# Nanobody against a Bacteroidota DUF4160 domain: reading the interface residue by residue

The target is a DUF4160 domain-containing protein from Bacteroidota; the chain used here may be one domain of a longer protein. The binder is a nanobody (VHH). Both chains are numbered sequentially from their first residue, so the CDR positions won't match the usual antibody schemes.

Target: MPKLYEYFGLIFLFYSDDHDPMHLHVRHGDREGIVMLIIVEGNLVELRWRAKRGAAMLNEKEQREAEAFVRAMKSDIVAKWTAFYVEHKRIKPERITRRIK

Starting nanobody: EVQLVESGGGLVQAGGSLRLSCAASGRTSDIFVIGWFRQAPGKERTFVARIRWNDGSTYYADSVKGRFTISRDNAKNTVYLQMNSLKPEDTAIYYCAAFVFDPYGHFSRYWGQGTQVTVSS

## The site and the starting interface

The target's site combines a helix (V78, W81, T82, Y85, V86, E87), a strand (I38, I39, V40) and loops (D17 to M22, E41, H88, K89). It is a greasy, partly aromatic surface with acidic residues around it.

The structures are models, and whether each swap helped, hurt or did nothing was also computed, not measured at the bench.

In the starting model, the nanobody's F32 (CDR1) sat against V78 and W81, while F47 (framework) covered V86 and E87. In CDR2, R50 paired with E87 and Y59 hydrogen-bonded to K89. In CDR3, F99 met V86, F101 met M22 and W81, F107 met W81, and R109 formed a salt bridge with D18.

## The CDR3 loop beside the strand

The first design carried D102->A. D102 sits in CDR3, where it only grazed the target's I39 and V40. The swap is predicted to leave binding about level, so the parent stayed. A102 made no lasting contact, while F32 added T82 and R50 leaned on E87. The aspartate's light touch was probably worth little.

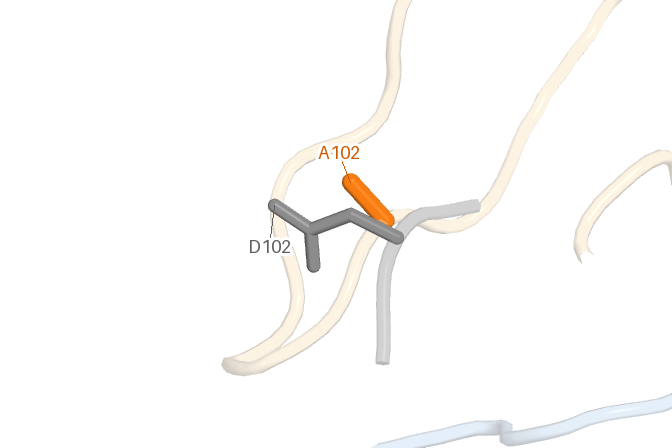
D102->A in close-up, with the old side chain in gray and the new one in orange; no target residue (blue) is close enough to be drawn. Only one of the repeated predictions is pictured each time, with dashes for its possible hydrogen bonds; some don't hold up in repeat predictions, and the text doesn't count them.

F99->V/Y104->F/F107->Y changed three CDR3 aromatics together. F99 had packed against V86, Y104 had brushed I38, and F107 had covered W81. The design ranks lower than the parent in the predictions, and it was dropped. The model gave no trustworthy placement for the new side chains, so the contacts can't explain the loss or say which swap caused it.

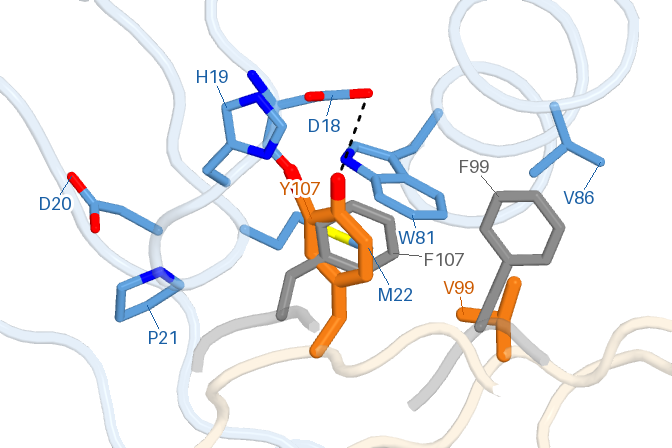
F99->V and F107->Y in close-up, with D18, H19, D20, P21, M22, W81 and V86 of the target.

D102->K put a positive charge where D102 had lightly touched I39 and V40. Predicted binding was again roughly unchanged, and the parent was kept. K102 found no stable partner. The model also lost the contacts of F32 and F101 with W81, and the R109 salt bridge with D18. Those losses would suggest a worse result, so the contacts don't explain the tie.

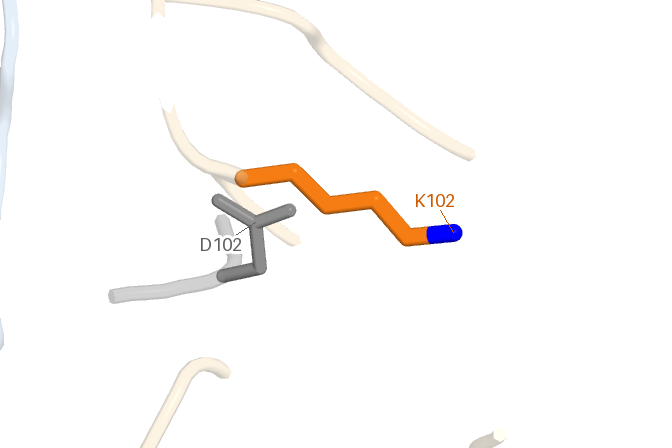
D102->K in close-up; no target residue is close enough to be drawn.

P103->H changed the neighboring CDR3 residue, a proline that skimmed I38 and V40. This design ranks better by prediction and became the new parent. H103 rested more firmly on V40. A larger, aromatic side chain offers more surface to a valine, which may be part of the reason.

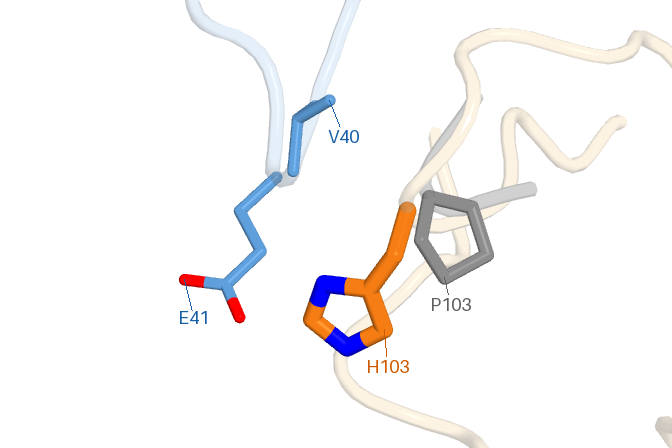
P103->H in close-up, with V40 and E41 of the target.

## The helix face: CDR1, CDR2 and F99

F32->Y/Y59->H/F99->W touched all three CDRs. F32 had covered V78 and W81, Y59 had lain along E87 and K89, and F99 had met V86. The combination is predicted to weaken binding, so the parent stood. Y32 kept V78 but not W81. H59 held E87 and K89, with a hydrogen bond to K89. W99 reached both W81 and V86, F37 gained V86 and F107 gained M22, but F101 lost M22 and W81. That displacement may have mattered, though the three swaps can't be separated here.

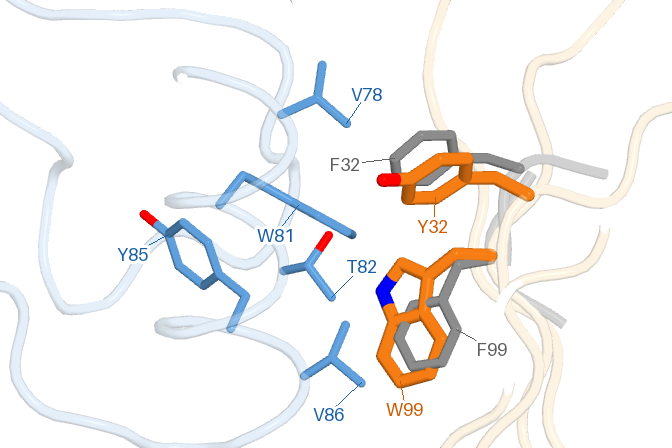
F32->Y and F99->W in close-up, with V78, W81, T82, Y85 and V86 of the target.

R52->M replaced a CDR2 arginine that grazed A79 and T82 on the helix. It brought a predicted gain and was carried forward. M52 still touched only T82, and lightly, while framework F37 picked up V86. An uncharged side chain may simply suit this spot better, since the arginine had no acidic partner in the model.

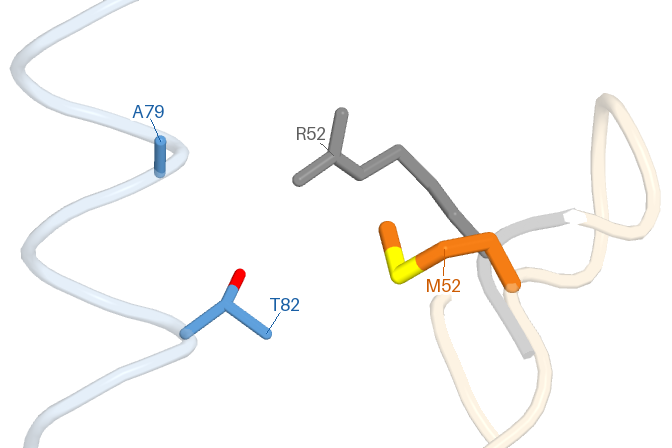
R52->M in close-up, with A79 and T82 of the target.

## Along CDR3, from F99 to S108

F107->N removed a phenylalanine that packed against D18 and W81, and whose backbone hydrogen-bonded with H19 and D20. The swap is expected to hurt, and the parent was retained. N107 only skimmed D18 and H19, although F99 gained W81. A small, polar side chain is probably a poor substitute for an aromatic ring beside a tryptophan.

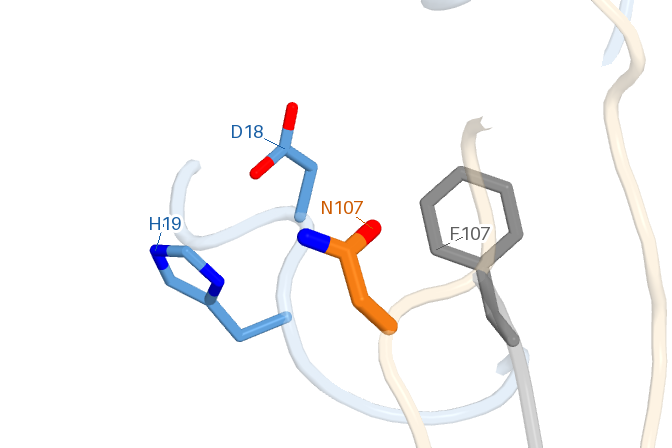
F107->N in close-up, the old binder laid onto the new pose, with D18 and H19 of the target.

D102->E kept the negative charge on a longer side chain, at the position that had lightly touched I39 and V40. It ranks worse in the predictions and wasn't kept. E102 had no lasting contact of its own. Around it, F101 lost W81 and the backbone of F107 lost its hydrogen bond with D20, while F99 gained W81 and F107 gained P21. The loss may come from this rearrangement, but why glutamate would cause it isn't clear.

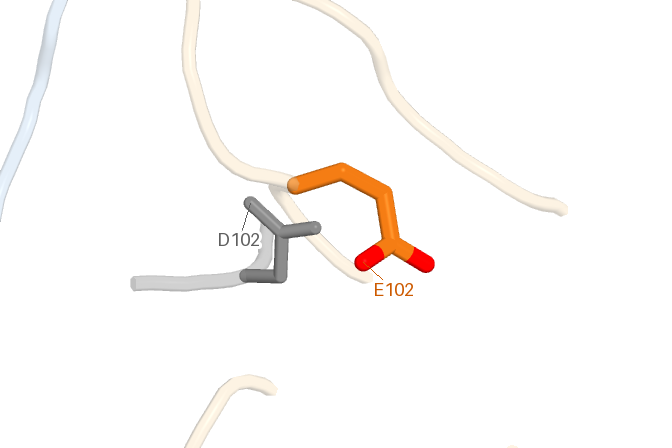
D102->E in close-up; no target residue is close enough to be drawn.

H103->S/Y104->R/S108->H reworked three CDR3 positions that each made only light contact: H103 with V40, Y104 with I38, and S108 with H19. Together they are predicted to strengthen binding, and this design became the parent. S103, R104 and H108 touched the same target residues just as lightly, so the contacts don't explain the gain, and no single swap can claim it.

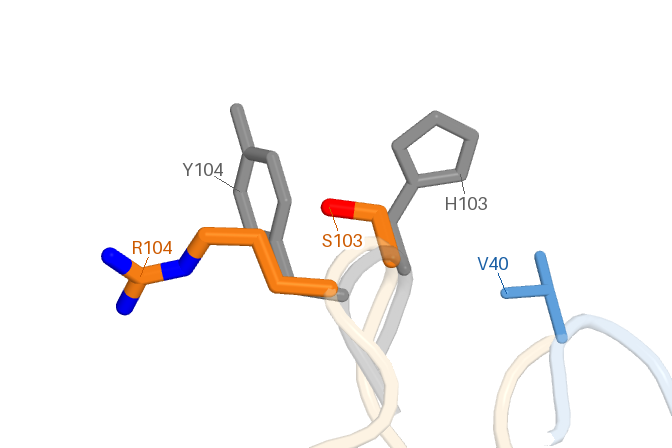
H103->S and Y104->R in close-up, with V40 of the target.

F99->W tested this larger aromatic alone, in place of a phenylalanine that packed against V86. The outcome was a predicted loss, and the parent remained. W99 covered W81 as well as V86, but F101 let go of W81. The bulkier ring likely took space on W81 that F101 had been using. The same swap may have contributed to the earlier loss alongside F32->Y and Y59->H.

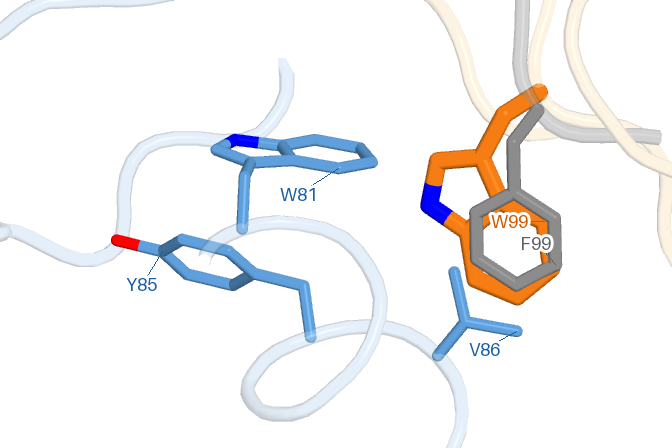
F99->W in close-up, with W81, Y85 and V86 of the target.

M52->Y/F101->Y/F107->T changed one CDR2 residue and two CDR3 phenylalanines. M52 had brushed T82, F101 had packed against M22 and W81, and F107 had covered W81 while its backbone hydrogen-bonded with H19 and D20. The design ranks far lower by prediction and was discarded. The modelled placement was too uncertain to read new contacts, so the blame can't be divided among the three.

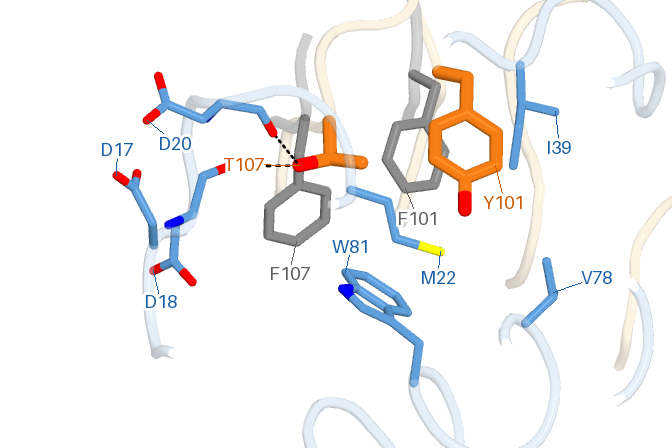
F101->Y and F107->T in close-up, with D17, D18, D20, M22, I39, V78 and W81 of the target.

## G105, H106 and R109 against the target's loop

G105->N added a side chain to a glycine that lay close to D20, P21, M22 and the strand residues I38 to V40. The swap is predicted to weaken binding, leaving the parent in place. N105 looked busy: its side chain hydrogen-bonded to the backbone of L37 and I39, and it packed on I38. F32 meanwhile picked up M22, I39 and G42 of the target. The added bulk probably disturbed a close fit, at a cost the new hydrogen bonds didn't repay.

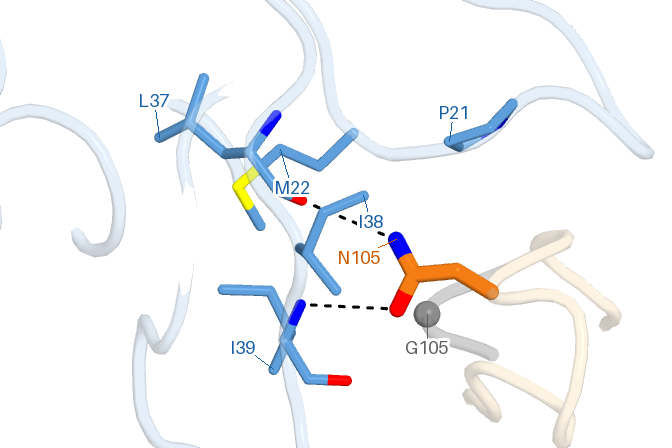
G105->N in close-up, with P21, M22, L37, I38 and I39 of the target.

H106->R replaced a histidine whose side chain hydrogen-bonded to the backbone of H19 and rested on P21. The prediction barely moved, and the parent was kept. R106 packed against H19 instead, and H108 joined it there. These contacts may have made up for the ones lost.

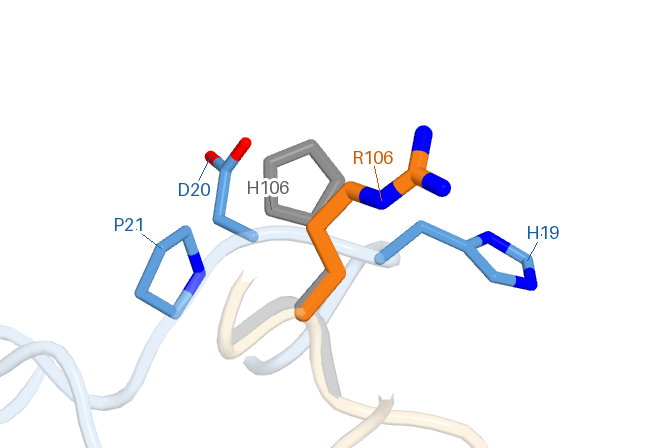
H106->R in close-up, with H19, D20 and P21 of the target.

G105->D/F107->Y/R109->Q hit three contact positions at once: the close-fitting glycine, the phenylalanine over W81 with its backbone hydrogen bonds to H19 and D20, and the arginine paired with D18. It is expected to hurt badly, and the parent stayed. D105 packed on P21 and I38, and Y107 kept W81, but Q109 had no lasting contact. Nearby, F32 gained M22, R50 gained T82, F101 gained P21 and F37 lost H88. Neutral glutamine can't replace arginine's salt bridge, which may be part of the loss, but the swaps weren't separated.

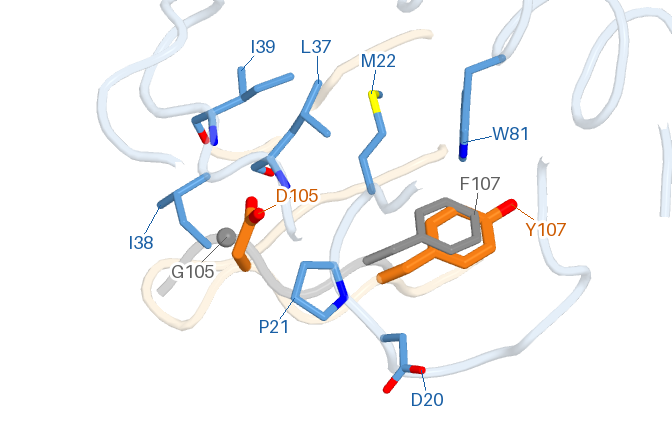
G105->D and F107->Y in close-up, with D20, P21, M22, L37, I38, I39 and W81 of the target.

## F101 and the CDR1 edge

F101->Q replaced the phenylalanine that packed against M22 and W81 with a polar side chain. A large predicted loss followed, and the parent was unchanged. Q101 merely grazed I39. F32 and F107 moved onto M22, and R50 onto T82, without rescuing the design. Glutamine probably can't supply the greasy, aromatic surface that M22 and W81 favor.

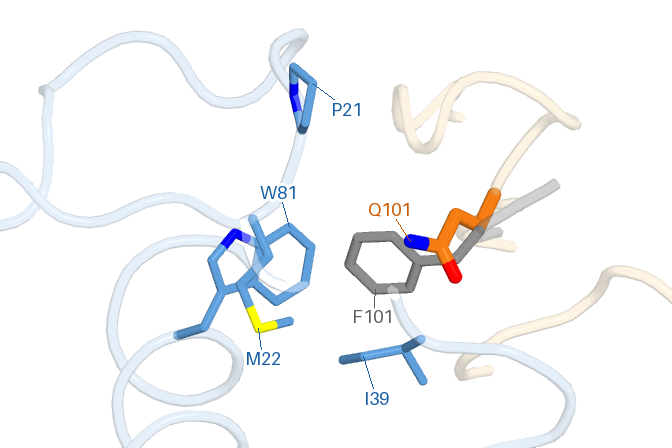
F101->Q in close-up, with P21, M22, I39 and W81 of the target.

S29->K placed a positive charge in CDR1, where S29 had brushed E41. The design ranks level with its parent by prediction, so nothing was carried forward. K29 did pack against E41, and F101 gained I39. Opposite charges should attract here, but the modelled contact brought no clear benefit.

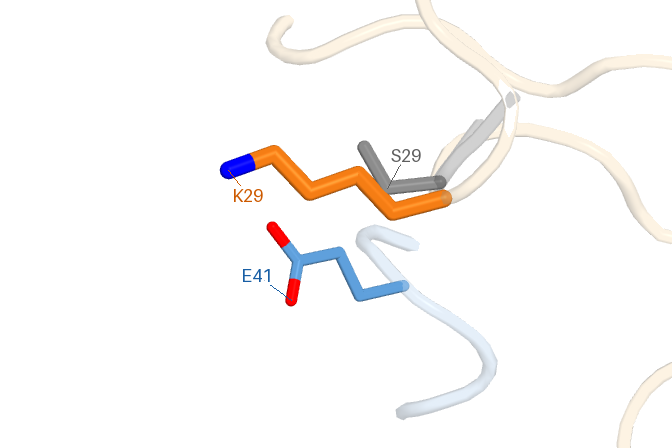
S29->K in close-up, with E41 of the target.

V33->T made a CDR1 residue that lightly touched V86 more polar. It ranks worse in the predictions and was set aside. T33 packed more closely on V86, but F47 lost its contact with that same valine. Swapping a greasy neighbor for a more polar one is a plausible reason.

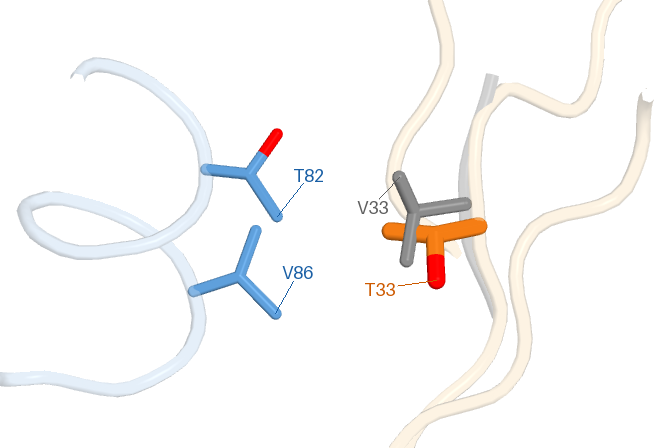
V33->T in close-up, with T82 and V86 of the target.

F101->V kept position 101 greasy but made it smaller, again replacing the contacts with M22 and W81. Predicted binding dropped sharply, and the parent held. V101 only skimmed I39, while F107 spread onto P21 and M22. With the glutamine result, this suggests that position 101 needs an aromatic ring's size as well as its greasiness.

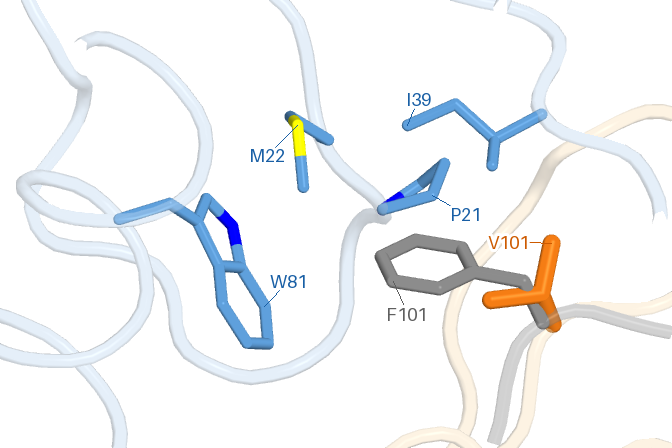
F101->V in close-up, with P21, M22, I39 and W81 of the target.

The overall best is therefore the design that introduced S103, R104 and H108 on top of M52. It is predicted to bind far better than the start, with moderate confidence in its modelled interface.

Final nanobody: EVQLVESGGGLVQAGGSLRLSCAASGRTSDIFVIGWFRQAPGKERTFVARIMWNDGSTYYADSVKGRFTISRDNAKNTVYLQMNSLKPEDTAIYYCAAFVFDSRGHFHRYWGQGTQVTVSS

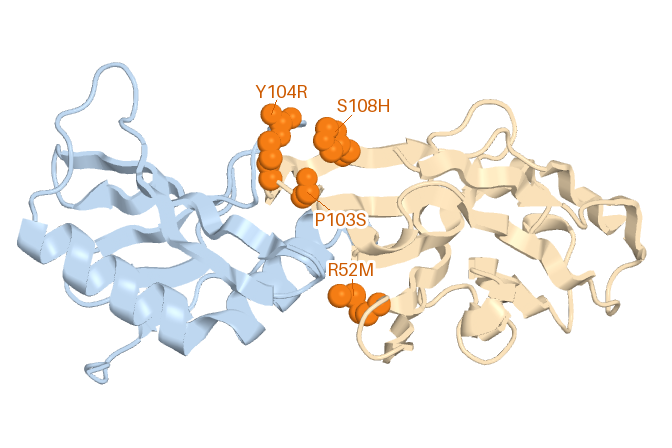
The whole final complex, with the target in pale blue, the binder in pale orange, and the side chains that differ from the start as orange spheres.

## What this target wants from a binder

The predictions favor an aromatic core in CDR3. F101, against M22 and W81, is the clearest anchor: both valine and glutamine were predicted to be very costly there. F107 should also stay, since asparagine alone lost ground; tyrosine and threonine were tried only in losing combinations. At position 99, phenylalanine against V86 is favored over tryptophan, so a bigger ring isn't automatically better.

G105 is best left without a side chain. Asparagine hurt even while gaining hydrogen bonds, and aspartate appeared only in a losing combination. V33 should stay greasy near V86. At the edge of CDR2, uncharged M52 is favored over arginine.

Charge looks useful where it has a partner: R50 with E87, and R109 with D18. The case for R109 is tentative, because its only replacement came with other swaps, and D102->K lost that salt bridge in the model without a predicted penalty. R50 was never varied, nor was F47. F32 and Y59 changed only in company, so their importance rests mainly on their contacts.

Some positions are forgiving. D102 tolerated alanine and lysine but not glutamate, while H106->R and S29->K were neutral. The S103/R104/H108 set is worth keeping together, since its separate contributions are unknown. Above all, the predictions warn against trading the CDR3 aromatics for small or polar side chains, and against counting a new contact as a gain before checking what its neighbors lost.